# Reading the interface between a nanobody and a thioesterase

The target is a thioesterase from an Acidobacteriota bacterium, or possibly one domain of it: MGVVYHTNFLVYFEIGRTDYFRQFGWTYRQMESDDVFMPVIECHCHYYVPARYDDELDVVTRLEMTSRLKLKFSYEVFRKGDEKLIAEGYTIHVSINSTGKPCKIPAVYLEALKQGTSE

The binder starts as this nanobody (VHH): EVQLLESGGGEVQPGGSLRLSCAASGFTFSNYIMSWYRQAPGKQREWVSTILKDGGTNYAESVKGRFTISRDNAKNTLYLQMSSLRAEDTAVYYCAKSLLDSSGVIETRGNVFYWGQGTLVTVKP

Co-folded model of the target and the binder:
Amino acid sequence: MGVVYHTNFLVYFEIGRTDYFRQFGWTYRQMESDDVFMPVIECHCHYYVPARYDDELDVVTRLEMTSRLKLKFSYEVFRKGDEKLIAEGYTIHVSINSTGKPCKIPAVYLEALKQGTSE
Amino acid sequence: EVQLLESGGGEVQPGGSLRLSCAASGFTFSNYIMSWYRQAPGKQREWVSTILKDGGTNYAESVKGRFTISRDNAKNTLYLQMSSLRAEDTAVYYCAKSLLDSSGVIETRGNVFYWGQGTLVTVKP
């Protein structure tokens, strides 16, 4: 019986933001076909409690910030059985085109993402 | 309780048209992003189309130009107008309600959407 390595939580974060985009009918493949690439430029993870890889985990994902060039997502990872907070963190993404240069997030994406944030 | 009831499926010849409906209840329909998914026999459920709260639409490449998603917020109804149907469009079509709440929070280890029961579309060979 082992524990989840800290880099495995970055995989859970990716699952969370993939599911977030799917709420809009988006996949990374579709966004890439629109010449929109959102690599991670910064990540942070804080671990509260070791988790085991046979634990069932929930990832709560929030879009914290949008700008013309960047997105910030935050994450909380809970263990299902006792709802214990296992880890939390964030990722910051920059919009780039297929040549790797920074580009504005297309307005159609930014307008849609505003519908998923409160306030 | 959220309920999504699809209808309008049936058998159709290639090149034909169908209009699917999804009657929604148990939530404020106009506040949510709505989608259509489909599942062909032996395949995974795949995204077809999404309509945003402001009416903006997005389509899978395989259906773009042939399918039109729409909503009637006064009737709490989601629609999918399908035309130029092909054999590969044969599937059970599902209405899906987004799980995003007002804070943008989602839960990823379970269902990503609330799902309807599905309606079968069969395009004859």

The site combines helices and strands. The nanobody's CDR1 and CDR2 meet helical target residues, including Phe24 and Gln115. Its CDR3 crosses target Asp19, Tyr20 and Gln23, then pairs backbone to backbone with the target strand at Val59 and Thr61. Residues are numbered sequentially along each chain, without an antibody numbering scheme.

All structures and changes in binding here come from computation, and none was measured. Each mutant is made from, and compared with, the best variant so far, called the working design.

## CDR2 and the base of CDR3

What happens when Asp54→His in CDR2 is combined with Ser98→Gln in CDR3?

The predicted effect is negative. In the starting design, Asp54 hydrogen-bonds to target Gln115, and Ser98 to target Gln23. The mutant cannot be placed reliably, so its contacts are unknown. Larger side chains may overshoot these partners, but either mutation could be responsible.

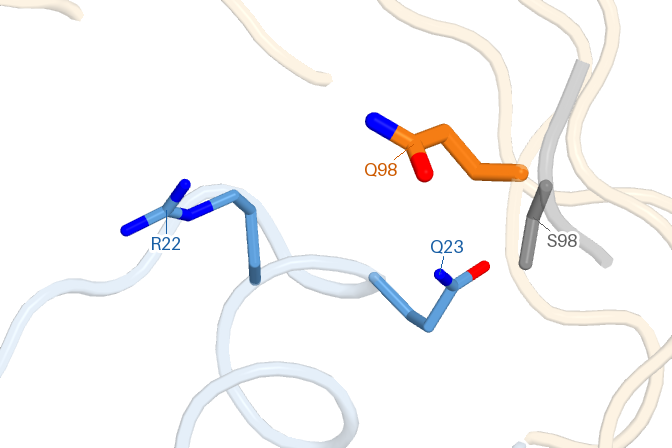
Ser98→Gln is overlaid on the earlier pose, with the old side chain in gray, the new one in orange, and target Arg22 and Gln23 in blue. These views use one predicted model apiece and draw its polar contacts as dashes; the text follows the consensus of the predictions, so the two can differ.

How does the binder respond to Val112→Pro in CDR3?

This mutation has a positive predicted effect and enters the working design. Proline keeps valine's backbone hydrogen bond to target Gln23 and adds contact with target Asp19. Binder Thr108 gains a hydrogen bond to that aspartate, giving up its contact with target Gly16 and its side-chain bond to the backbone of target Val59. Proline's ring may steady a useful loop shape, although binder Glu107 now lies near the like charge of target Glu83.

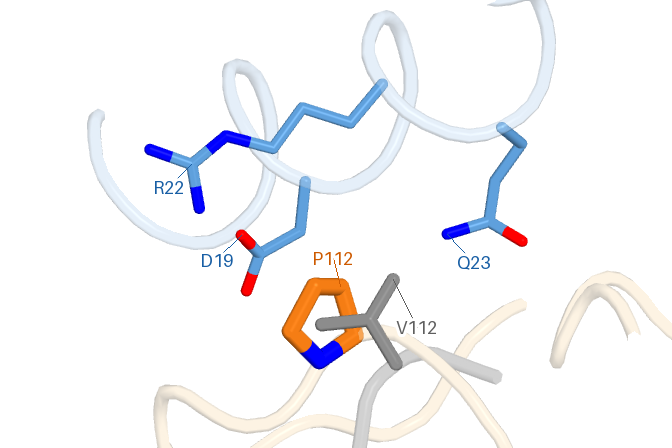
Val112→Pro is shown with target Asp19, Arg22 and Gln23.

What follows from Thr50→Glu in CDR2 together with Val105→Ser in CDR3?

The predicted effect is strongly negative. Thr50 normally rests against target Phe24, and Val105 against target Arg62, but the mutant has no dependable placement. Burying a charge beside an aromatic ring could be costly, as could losing valine's nonpolar surface. The pair cannot separate these explanations.

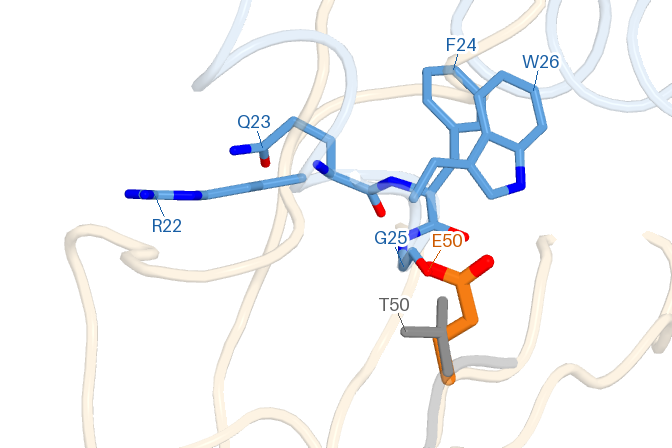
Thr50→Glu is overlaid on the earlier pose near target Gln23, Phe24 and Trp26.

What does Lys53→Thr do in CDR2?

It has a large negative predicted effect. Lys53 lies along target Gln115 and hydrogen-bonds to its backbone, whereas the threonine mutant yields no trustworthy complex. A short, branched side chain probably cannot match the reach of lysine's flexible chain and terminal amine.

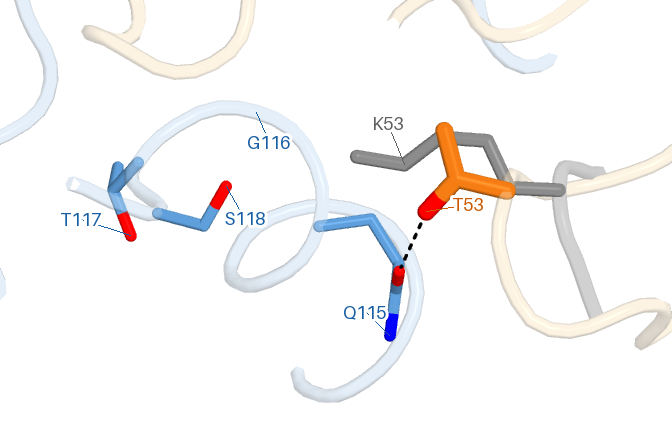
Lys53→Thr appears beside target Gln115, Gly116, Thr117 and Ser118.

How does Thr50→Ser in CDR2 fare alongside Leu99→Val in CDR3?

The prediction is strongly negative. In the working design, Thr50 touches target Phe24 and the Leu99 backbone hydrogen-bonds to target Gln23. The mutant's position is uncertain. Serine removes a methyl group that may help cover the ring, while valine's branching could distort the backbone, and either might account for the loss.

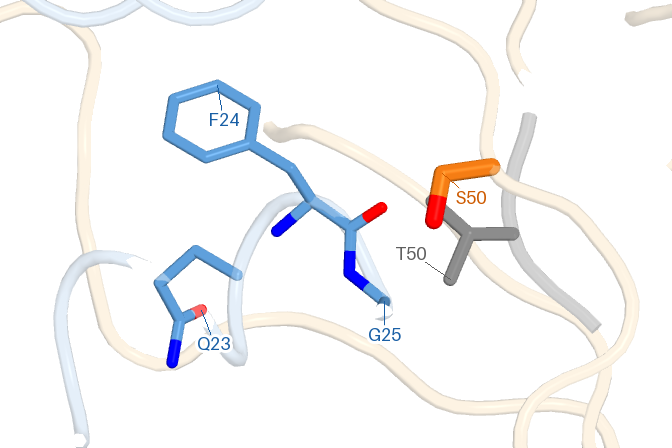
Thr50→Ser is drawn with target Gln23, Phe24 and Gly25.

And what of Thr50→Ile on its own?

Here too the predicted effect is large and negative. Isoleucine keeps threonine's branching but replaces its hydroxyl with an ethyl group. With no reliable complex, the fate of the contact with target Phe24 is unknown. The position may lack room for that shape, or may depend on the hydroxyl.

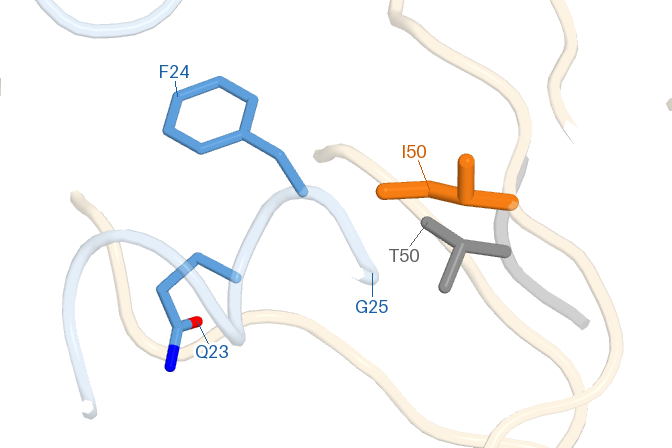
Thr50→Ile is seen next to target Gln23, Phe24 and Gly25.

## Along the target helix from Gly16 to Phe24

What is the result of Thr108→Ala in CDR3?

A strongly negative effect is predicted. Thr108 sits against target Asp19 and hydrogen-bonds to it, while its backbone pairs with target Val59. The mutant cannot be positioned with confidence. Alanine lacks the hydroxyl and favors extended conformations less, so it may weaken both connections.

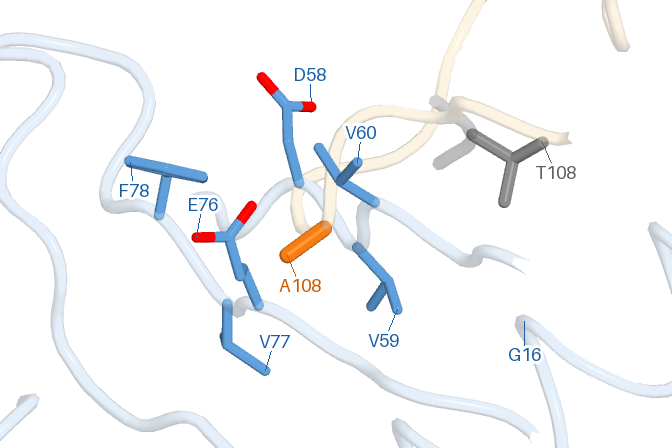
Thr108→Ala is overlaid on the earlier pose near target Gly16, Asp58, Val59 and Val60.

How does Thr108→Phe compare with the working design?

Its predicted effect is also strongly negative, and again no credible arrangement emerges. Phenylalanine cannot replace the hydrogen bond to target Asp19, and its ring may crowd the space between helix and strand. Together with alanine, it suggests that this position needs both modest size and a polar group.

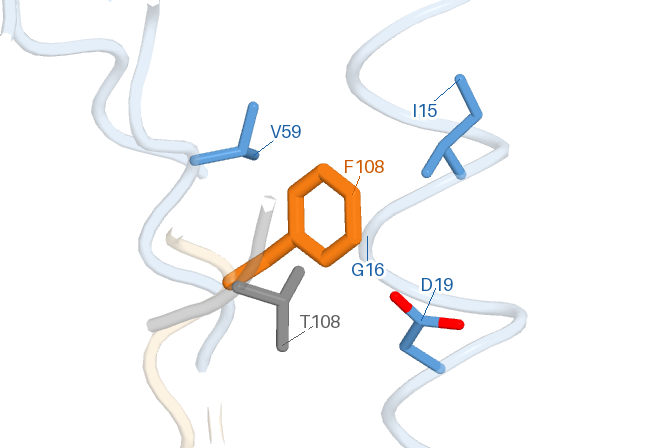
Thr108→Phe is shown among target Ile15, Gly16, Asp19 and Val59.

What comes of Phe113→Leu, near the end of CDR3?

The effect is predicted to be negative. The phenylalanine ring covers target Arg22 and Gln23, while leucine only grazes Gln23. Elsewhere, binder Leu100 loses contact with target Gly16's distant neighbor in the site, Gly116, and binder Thr108 loses its hydrogen bond to target Asp19. The broad ring probably helps seat the whole loop.

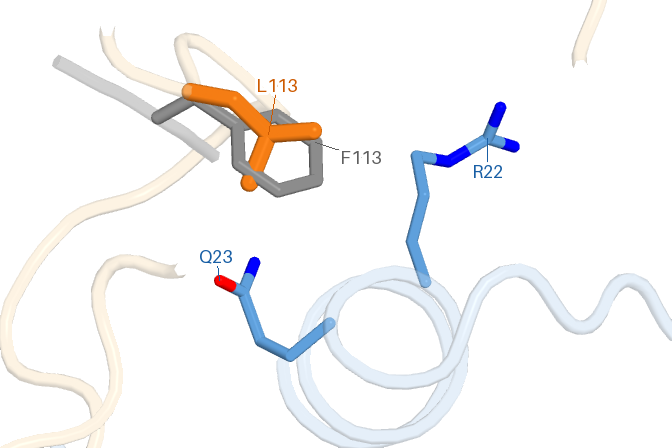
Phe113→Leu appears with target Arg22 and Gln23.

Back in CDR2, what does Thr50→Leu bring?

It brings a negative predicted effect, though a milder one than isoleucine. Leucine still meets target Phe24, but binder Asp54 loses a backbone hydrogen bond to target Gln115, and binder Arg109 loses its packing and salt bridge with target Asp58. Accommodating leucine may shift the whole nanobody. Since leucine and isoleucine are the same size, shape seems to matter here too.

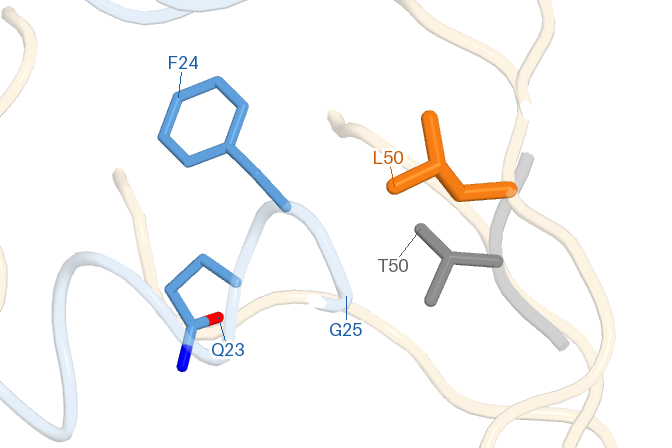
Thr50→Leu is drawn beside target Gln23, Phe24 and Gly25.

## The CDR3 loop and the target strand

Which way does Ile106→Leu move the design?

The predicted effect is positive, and Leu106 is carried forward. Both residues nestle against target Asp19, Tyr20 and Gln23 and pair with the backbone of target Thr61. These shared contacts do not explain the gain. Leucine may fit more comfortably, and it may help that binder Glu107 is no longer close to target Glu83.

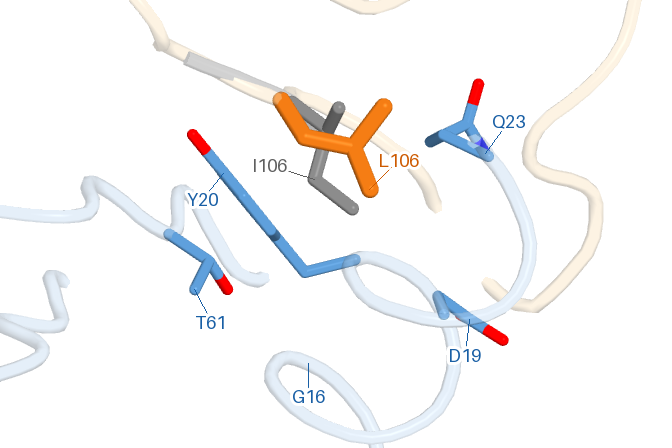
Ile106→Leu is shown with target Asp19, Tyr20, Gln23 and Thr61.

What happens when Glu107→Arg reverses a charge in CDR3?

The reversal has a positive predicted effect and joins the working design. Glutamate touches target Val60 but puts a negative charge near target Asp58. Arginine lies against both and forms salt bridges with target Asp58 and Glu83. Turning repulsion into attraction likely outweighs the loss of a backbone hydrogen bond from binder Gly104 to target Tyr20.

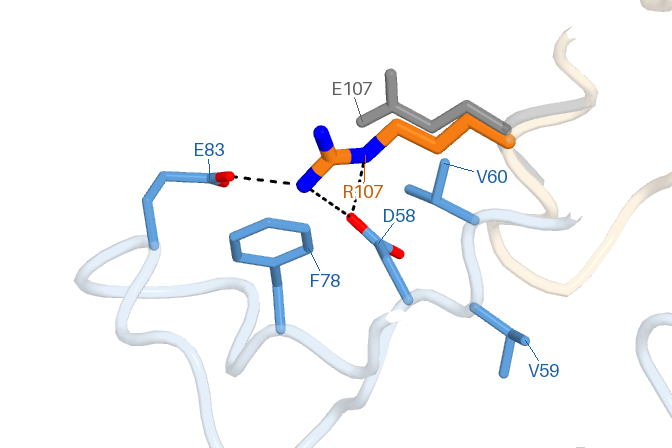
Glu107→Arg is seen with target Asp58, Val60, Phe78 and Glu83.

What does an arginine do earlier in the loop, as Ser103→Arg?

The predicted effect is about neutral, so Ser103 stays. Both side chains merely brush target Gly116 and Ser118. Arginine finds no acidic partner here, which probably explains why its charge makes little difference.

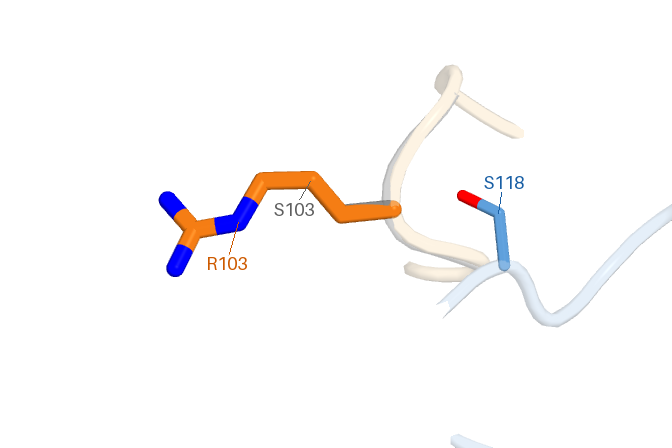
Ser103→Arg appears near target Ser118.

How do Ser102→Pro and Arg109→Asn act together in CDR3?

Their predicted effect is positive, and both are kept. Proline, like serine, only skims target Ser118, and asparagine touches target Asp58 as arginine does. The contacts therefore leave the gain unexplained. Proline might stiffen the loop, but neither mutation can be credited separately.

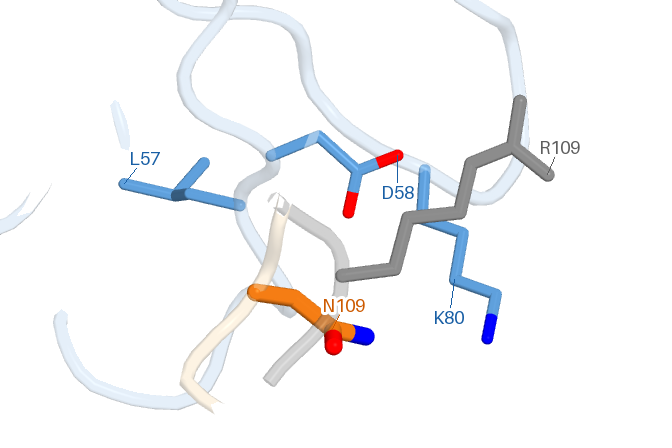
Arg109→Asn is drawn with target Leu57, Asp58 and Lys80.

What about Leu99→Phe with Arg107→Lys, also in CDR3?

For this pair the prediction is negative. Position 99 keeps its backbone hydrogen bond to target Gln23. Lysine retains arginine's packing against target Asp58 and Val60, as well as the salt bridges to target Asp58 and Glu83. No lost contact accounts for the result, which could reflect the ring's bulk or lysine's smaller charged group.

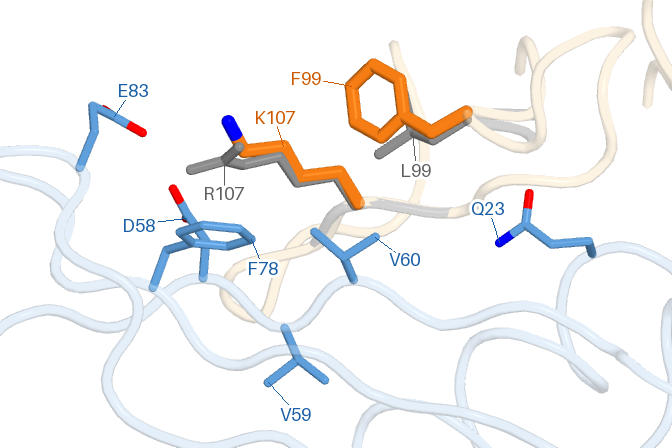
Arg107→Lys and Leu99→Phe are shown with target Gln23, Asp58, Val60 and Glu83.

How does the loop respond to Gly104→Tyr?

The predicted effect is strongly negative. Glycine makes only faint contact with its surroundings, which include target Tyr20, Thr61, Leu63 and Gly116, and the tyrosine mutant cannot be placed convincingly. There may be no room for a ring, or the loop may need backbone angles that glycine adopts most easily. Light contact does not always mean that a position is free to vary.

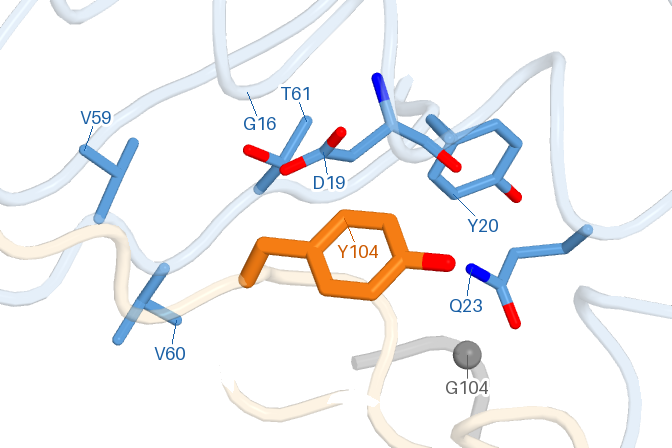
Gly104→Tyr is overlaid on the earlier pose near target Asp19, Tyr20, Gln23 and Thr61.

What results from Leu99→Glu combined with Asn109→Tyr in CDR3?

A negative effect is predicted, so neither is kept. Position 99 loses its backbone hydrogen bond to target Gln23 and hardly reaches that residue, although binder Leu100 now touches it. Tyr109 maintains contact with target Asp58 and adds backbone hydrogen bonds to target Asp58 and Lys80. Meanwhile, binder Arg107 loses its packing against target Asp58, and binder Thr108 its hydrogen bond to target Asp19. The losses appear to outweigh the additions, though each mutation's share is unknown.

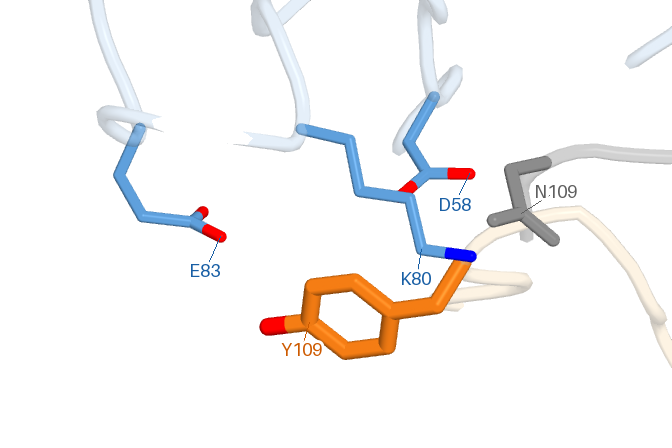
Asn109→Tyr is shown near target Asp58, Lys80 and Glu83, with the old binder overlaid on the new pose.

## The whole interface

The best variant in the series carries Ser102→Pro, Ile106→Leu, Glu107→Arg, Arg109→Asn and Val112→Pro. Its predicted binding is far better than that of the starting design, and its interface is modelled with confidence.

Its sequence is: EVQLLESGGGEVQPGGSLRLSCAASGFTFSNYIMSWYRQAPGKQREWVSTILKDGGTNYAESVKGRFTISRDNAKNTLYLQMSSLRAEDTAVYYCAKSLLDPSGVLRTNGNPFYWGQGTLVTVKP

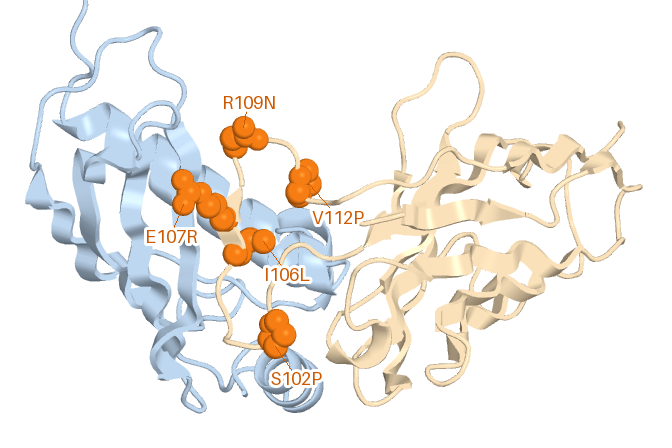
The whole complex is shown with the target in pale blue, the binder in pale orange, and side chains that differ from the start as orange spheres.

The predictions favor a CDR3 that pairs with the target strand at Val59 and Thr61 while covering the adjacent helix. On the binder, that means leucine at 106 against target Asp19, Tyr20 and Gln23, arginine at 107 facing target Asp58 and Glu83, and a small hydrogen-bonding threonine at 108. Proline at 112 and an aromatic ring at 113 extend the cover over the helix. Pro102 and Asn109 are supported only as a pair.

In CDR2, the predictions favor compact Thr50 against target Phe24 and long Lys53 reaching the backbone of target Gln115. Binder Asp54, Ser98, Leu99 and Val105 are reasonable to retain, although the evidence comes only from double mutants. The predictions argue against larger aliphatic residues at binder position 50, a bulky ring at 104, an acid at 107, and removal of the hydroxyl at 108.